The surface this nanobody covers is formed by helices and an adjoining loop, where exposed aromatic side chains lie among acidic ones. It belongs to a CopG family transcriptional regulator from Chloroflexota, and the sequence shown may be a single domain of that protein.

Target sequence: MIHRNDITAKIYERLSGQINDATLAAWAFDHFYAIEQAEEEVEANAQELVADALDELMFADEKPFALDDADLRRLIARLQQP

Starting nanobody: QVKLQESGGGLVQPGESLTLSCAVSVRVEGPIYIGWYRQAPGKQREMVASILVFGLKIYLDSVKGRFTVSRDNTKNTVKLQMNSLKPEDTAIYYCNAFEKGRGGSEDYWGQGTQVTVSS

A model of the two together, with the target as the first chain:
């Protein structure tokens, strides 16, 4: 099961320099694929938030969809709102 | 092979509306987003609107509130509704599909359709 906190934790790894943009995008793509294949479920009542976040991250290593640090911090804030 | 065909371009007056359509002629195998790009004479091609894999819609700031991208699942088409058209929207509009797969990414382009907003 993927939760909002799994996504925020991975973004923090990118912001701290532990992973790069390509690794973050690949991580998001792997979760998309697991969800599409019915191998992974999404946190209850967070389906749209998680789906939108994975969409943004999956293409974040590609122009014109690249996300800078400020964009990533705004995404964290969205995921942490009730 | 993904093939894209645009339609719906034309000449209109400022404030009028147009609907562009992009027909996808073959089934894609992987996750794909579909977007609309435009290129005015002497300018670089710019992304106008895209529908991402889970359905998130992204718009160029200058078209937000005026343009709407949508998908018609029954006809395998993506549409761009363009309202309140301005002369600066004059351009060739291209449908683009970007397939992101485990073995790599592929980029597909249509032929383009002219949109002209007269003075």
């Amino acid at each position: 099961m993927i939760h909002r906190n799994d996504i925020t934790a991975k973004i923090y790894e990118r912001l701290s320099g532990q992973i790069n943009d390509a690794t973050l995008a690949a991580w998001a793509f792997d979760h998309f694929y697991a969800i599409e294949q019915a191998e992974e479920e999404v946190e209850a009542n967070a389906q749209e938030l998680v789906a939108d976040a994975l969409d943004e991250l999956m293409f974040a290593d590609e122009k014109p969809f690249a996300l800078d640090d400020a964009d990533l911090r705004r995404l964290i804030a969205r995921l942490q709102q009730p | 092979q993904v093939k894209l065909q645009e339609s719906g371009g034309g000449l209109v007056q400022p404030g009028e509306s147009l609907t562009l359509s992009c027909a996808v002629s073959v089934r894609v195998e992987g996750p794909i987003y579909i977007g609309w790009y435009r290129q005015a004479p002497g300018k670089q091609r710019e992304m106008v609107a895209s529908i991402l894999v889970f359905g998130l819609k992204i718009y160029l700031d200058s078209v937000k509130g005026r343009f709407t991208v949508s998908r018609d699942n029954t006809k395998n088409t993506v549409k761009l509704q363009m309202n309140s058209l301005k002369p600066e929207d004059t351009a060739i509009y291209y449908c683009n599909a970007f397939e992101k797969g485990r073995g790599g990414s592929e980029d597909y382009w249509g032929q383009g359709t002219q949109v002209t907003v007269s003075s």

All structures and binding effects here come from computer prediction, not laboratory measurement. Residues are numbered sequentially along each chain, without antibody numbering conventions.

At the outset, the binder's CDR1 touches target F29, F32, F59 and F65. Its CDR2 lies across target D55 and nearby hydrophobic residues, while its CDR3 reaches target F29, Y33, F59 and several acidic groups. Each candidate is made from, and compared with, the working design, meaning the best one so far.

Does L56K, in CDR2, gain or lose predicted affinity? It is predicted to lose affinity. Binder L56 lies against target D55 and E56, and its backbone hydrogen-bonds to D55. A lysine might seem suited to these acidic neighbours, but the candidate cannot be placed reliably on the target, so its contacts are unknown. The leucine's packing may be worth more here than a complementary charge, and L56 stays.

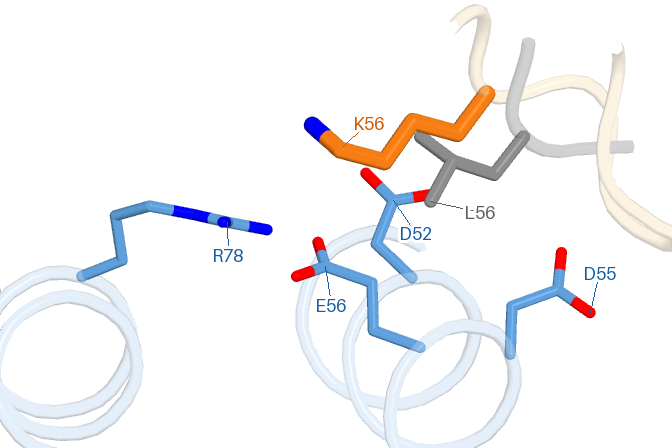
L56K is shown with target D52, D55, E56 and R78, with the old side chain in gray, the new one in orange and target residues in blue. In every panel, a dashed line is a polar contact in that particular model; only those that persist from model to model count as bonds in the text.

Are P31T in CDR1 and F54V in CDR2 together likely to strengthen or weaken predicted binding? They are expected to weaken it greatly. Binder P31 rests on target F29 and F32, while binder F54 touches target F32, A51, L54 and D55. The candidate has no dependable binding geometry, and the loss cannot be assigned to either edit alone. Neither is kept.

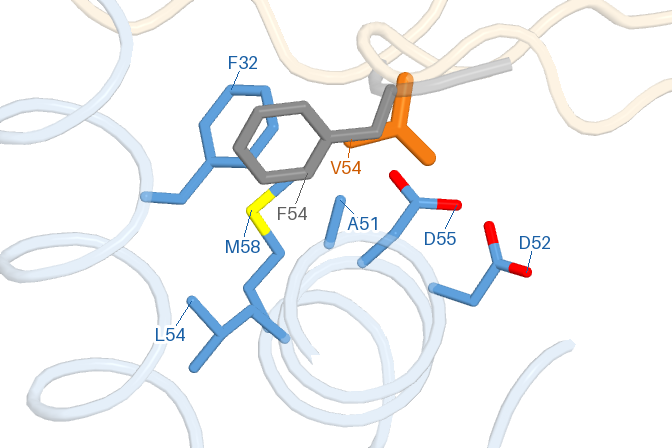
F54V is shown with target F32, A51, D52, L54, D55 and M58.

How does predicted affinity change with P31G in CDR1 and I58A in CDR2? It rises. Glycine gives up the proline's packing on target F29 and F32, only grazing F32, M58 and F59. In place of binder I58, which touches target F65, the smaller alanine meets both P64 and F65.

Nearby, binder Y33 gains target P64 and binder L56 gains F65, although binder V53 loses its contact with F32 and its backbone hydrogen bond to D55. Less bulk may let the nanobody settle closer to the target loop, but the two edits cannot be credited separately. Both enter the working design.

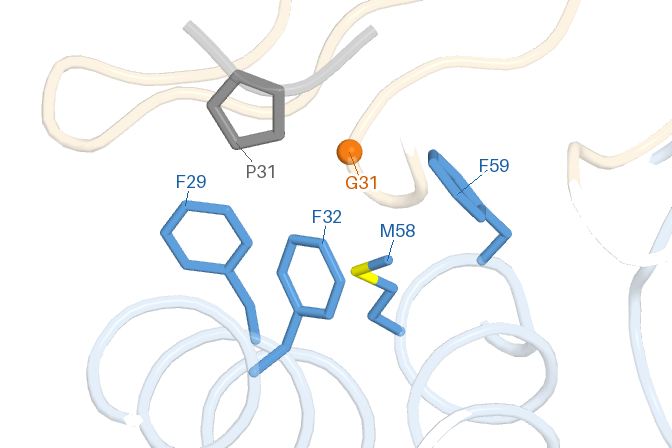
P31G is shown with target F29, F32, M58 and F59.

What is the expected outcome of K57T, in CDR2? Predicted binding is comparable to the working design's. Lysine and threonine each only brush target F65, which suggests that this position contributes little. The binder keeps K57.

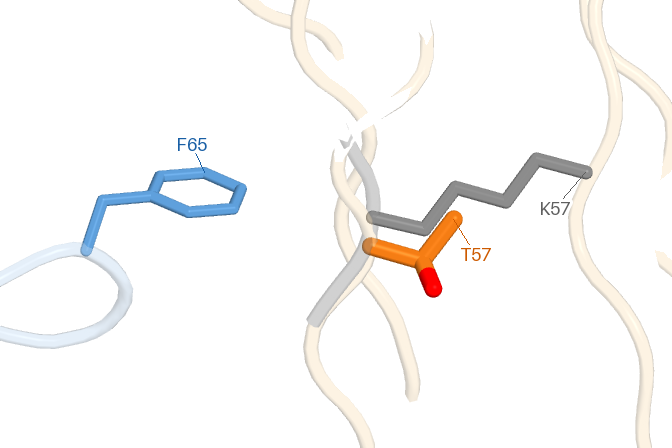
K57T is shown beside target F65.

Does the candidate with Y33M, in CDR1, gain or lose modelled affinity? It is predicted to lose affinity. Binder Y33 sits against target F59, P64 and F65. Methionine reaches the same residues, and binder S50 picks up P64, so lost partners do not explain the drop. A flat, rigid ring probably fits this aromatic and proline surface better than a flexible chain. The tyrosine stays.

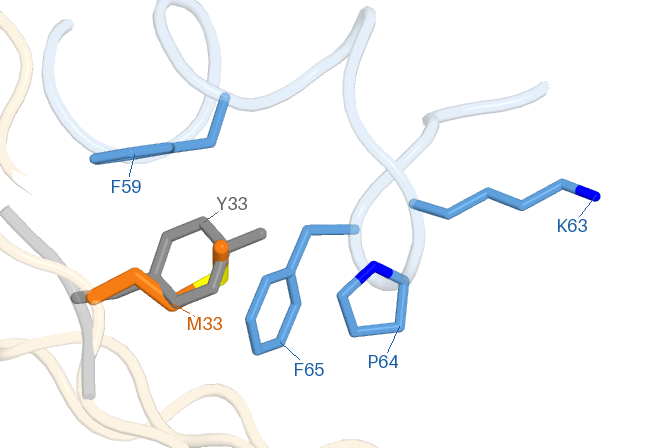
Y33M is shown with target F59, K63, P64 and F65.

Is V53L, in CDR2, expected to gain or lose affinity? It is expected to gain a great deal. Both valine and leucine make only glancing contact with target D55, so the contacts do not account for the improvement. Leucine, which lacks valine's branching next to the backbone, might suit the loop's shape better, but that is conjecture. L53 joins the working design.

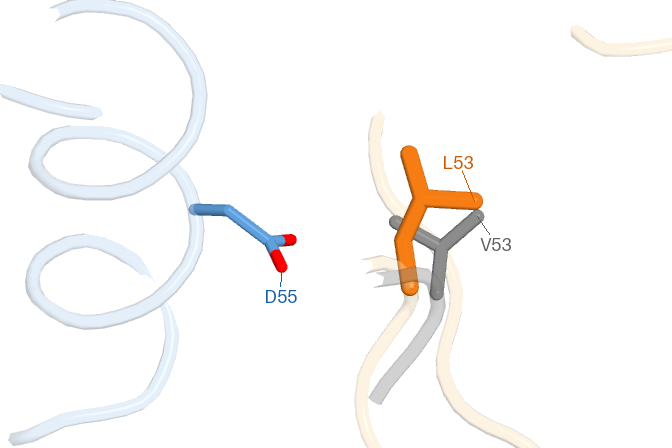
V53L is shown beside target D55.

What happens to predicted affinity with G31S and Y33V, both in CDR1? It falls steeply. Where binder G31 hardly touches the target, serine packs against F32, M58 and F59 and hydrogen-bonds to D55. At binder position 33, valine keeps target F59 and F65 but loses P64. Given the methionine result, removing the ring is a plausible cause, though the serine's own effect is unknown. Both edits are dropped.

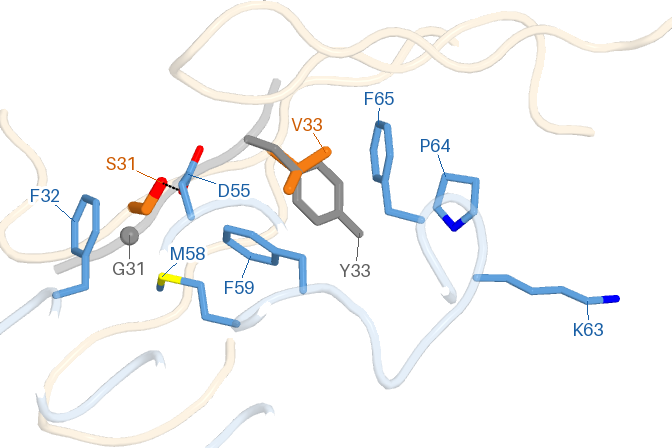
G31S and Y33V are shown with target F32, D55, M58, F59, P64 and F65.

How is F54S, in CDR2, expected to compare with the working design? Binding is predicted to improve. Binder F54 now lies against target A51, D52 and D55, a largely acidic setting for a hydrophobic ring. Serine gives up A51 but touches D52, D55 and E56. It hydrogen-bonds to D55 and E56, and its backbone also bonds to D55. A small hydroxyl donor appears to suit these carboxylates, and S54 is carried forward.

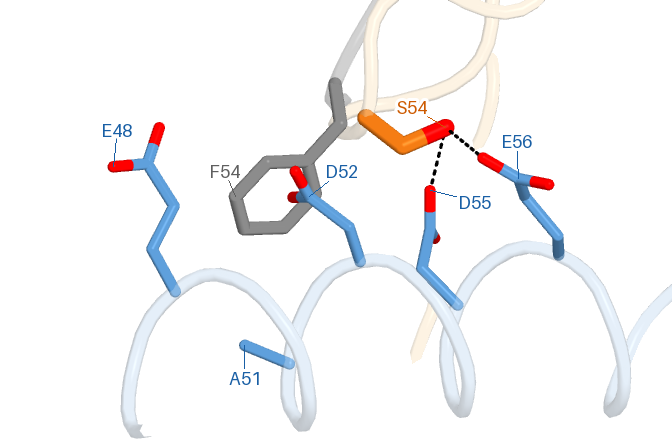
F54S is shown with target E48, A51, D52, D55 and E56.

Do Y33K in CDR1 and S54Q in CDR2 gain or lose predicted affinity as a pair? They lose heavily. Lysine at binder position 33 still meets target F59 and F65, but misses the tyrosine's contact with P64. Glutamine keeps the backbone bond to target D55 and reaches A51, but lacks the serine's side-chain hydrogen bonds to D55 and E56. Binder L52 also loses target E56. Either edit could be costly, and neither is retained.

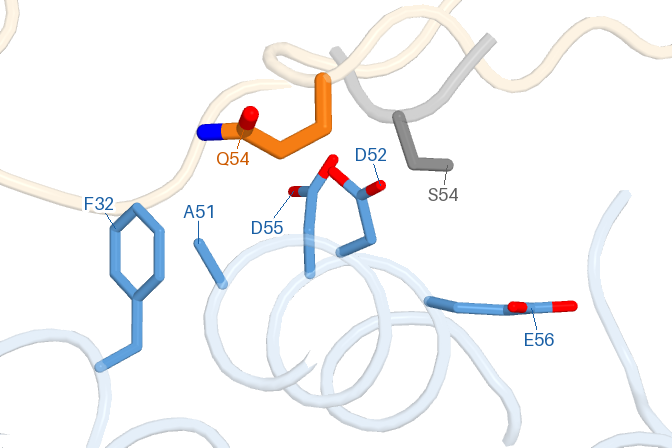
S54Q is shown with target F32, A51, D52, D55 and E56.

Is G30D, in CDR1, likely to raise or lower predicted affinity? It is predicted to lower it sharply. Binder G30 only skims target F29 and F32, whereas aspartate puts a negative charge close to target E36. Repulsion is a reasonable explanation, and losing glycine's backbone freedom may add to it. G30 stays.

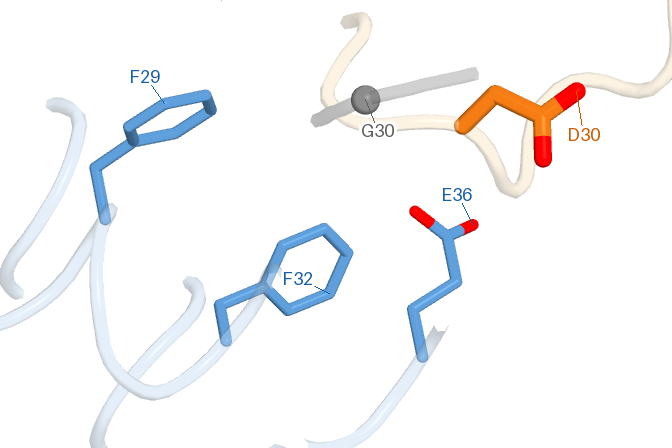
G30D is shown with target F29, F32 and E36.

Which way does predicted affinity move with S54E, in CDR2? It falls. Glutamate still contacts target D52 and D55 and preserves the backbone bond to D55. However, the serine's side-chain hydrogen bonds disappear, and a negative charge now sits near target E56. This supports the inference that the position favors a small neutral donor. The working design keeps S54.

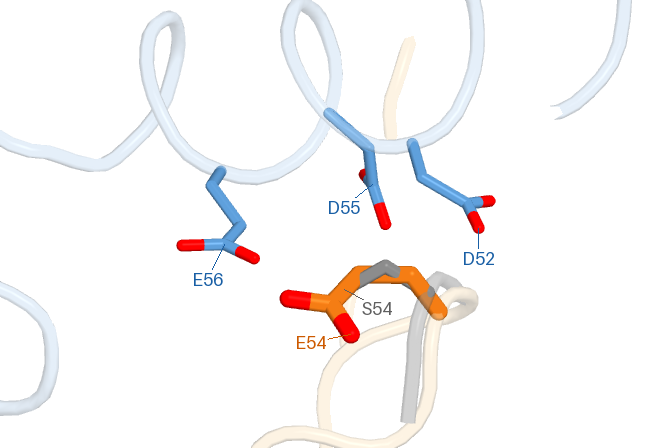
S54E is shown with target D52, D55 and E56.

What binding outcome is expected from Y33P, in CDR1? Binding is predicted to be severely impaired. Proline retains target F59 but loses the tyrosine's contacts with P64 and F65. It seems too short to span this patch, and it may also distort the binder's backbone. The edit is discarded.

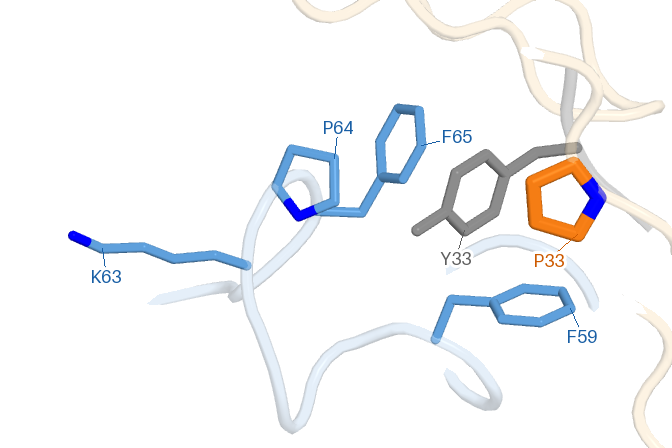
Y33P is shown with target F59, K63, P64 and F65.

Does G30D in CDR1, combined with G101L in CDR3, gain or lose computed affinity? It loses a great deal. Binder position 30 again trades light contact with target F29 and F32 for a like charge near E36. Leucine at binder position 101 merely grazes target F29, as the glycine does. Since G30D alone brings a large predicted loss, it could explain this one, and the leucine offers no evident rescue. Both glycines remain.

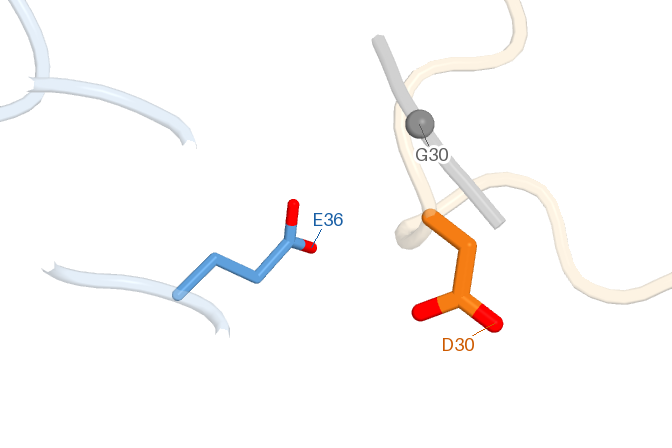
G30D is shown near target E36, with the old binder laid onto the new pose.

Is Y33M expected to gain or lose affinity now that the working design carries L53 and S54? It is expected to lose affinity. Methionine again touches the tyrosine's partners, target F59, P64 and F65. Binder F98 and K100 gain contact with target E62, with K100 forming a salt bridge, but these additions apparently do not make up for the ring. Y33 stays in the binder.

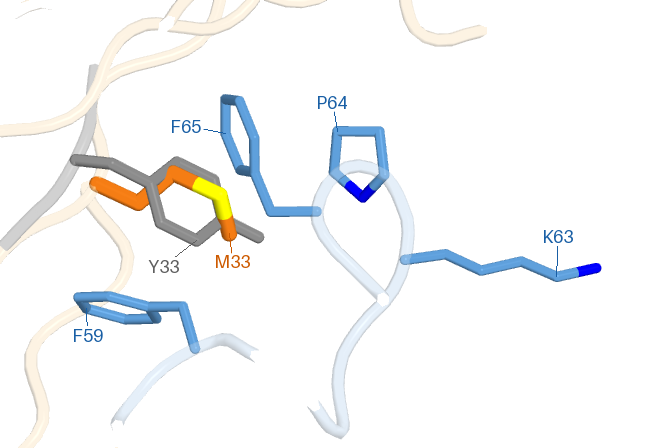
Y33M is shown with target F59, K63, P64 and F65.

How does predicted affinity respond to R102I, in CDR3? It holds steady. Arginine and isoleucine both rest against the target's own Y33. The arginine's salt bridge to target D30, seen in the starting complex, is already absent from the working design, which may explain why its charge is dispensable. R102 is left in place.

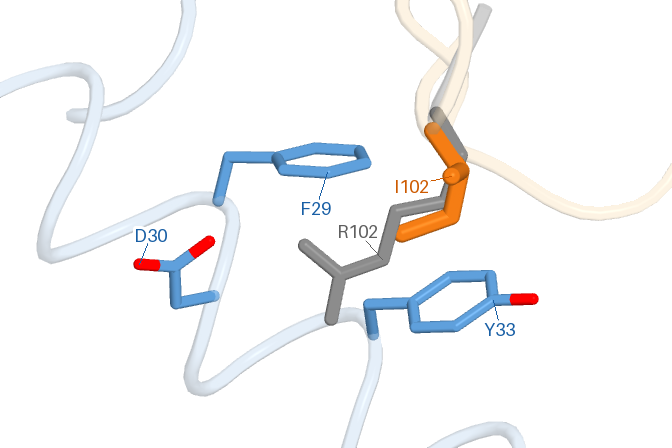
R102I is shown with target F29, D30 and Y33.

What is the expected result of I32H, in CDR1? Predicted binding is about the same. Isoleucine and histidine both make only marginal contact with target D55 and F59, so the change in chemistry seems to matter little at the interface. The binder keeps I32.

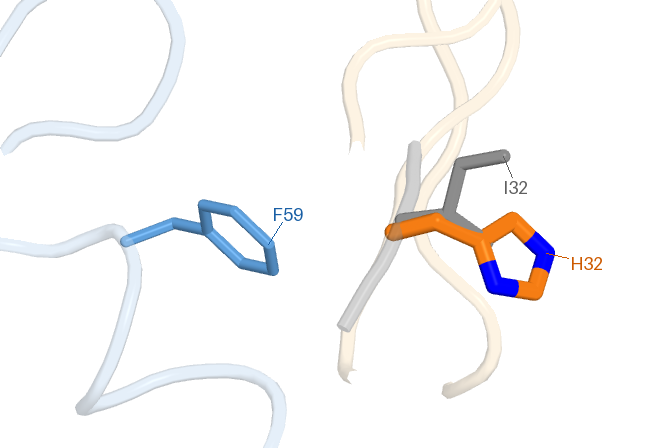
I32H is shown beside target F59.

The best design overall carries P31G, V53L, F54S and I58A. It is predicted to bind far better than the starting nanobody, and its interface is modelled with confidence.

Final nanobody: QVKLQESGGGLVQPGESLTLSCAVSVRVEGGIYIGWYRQAPGKQREMVASILLSGLKAYLDSVKGRFTVSRDNTKNTVKLQMNSLKPEDTAIYYCNAFEKGRGGSEDYWGQGTQVTVSS

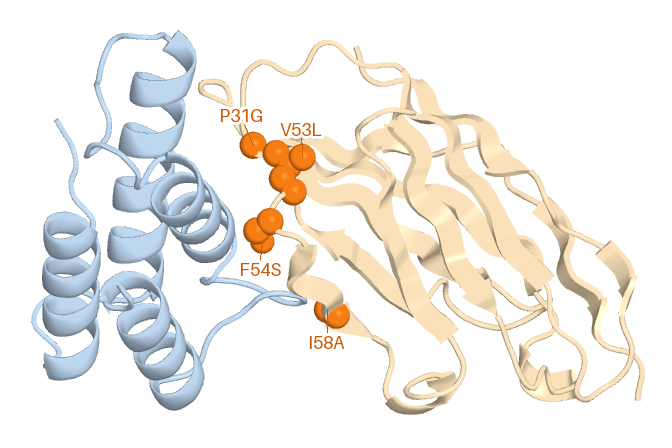
The whole final complex is shown with the target in pale blue, the binder in pale orange and the side chains that differ from the start as orange spheres.

The predictions favor a binder that covers the target's hydrophobic F59, P64 and F65 patch while hydrogen-bonding to the acidic D55 and E56 beside it. Tyrosine at binder position 33 spans the patch, and every candidate that replaces it fares worse. Binder M47, S50, L52, L56, A58 and F98 pack around it. In CDR3, K100 forms a salt bridge with target D61 and a hydrogen bond to the backbone of M58, although no edit tests its importance.

Along the acidic stretch, the predictions favor a small hydroxyl at binder position 54 and leucine at 53, with both backbones bonding to target D55 in the final model. Glycine at 31 and alanine at 58 are favored as a pair, while binder positions 32, 57 and 102 tolerate the substitutions tried. The edits to avoid, on these predictions, are removing the ring at binder position 33, exchanging L56 for lysine, and placing a negative charge at 30 or 54, where it meets target E36 or E56.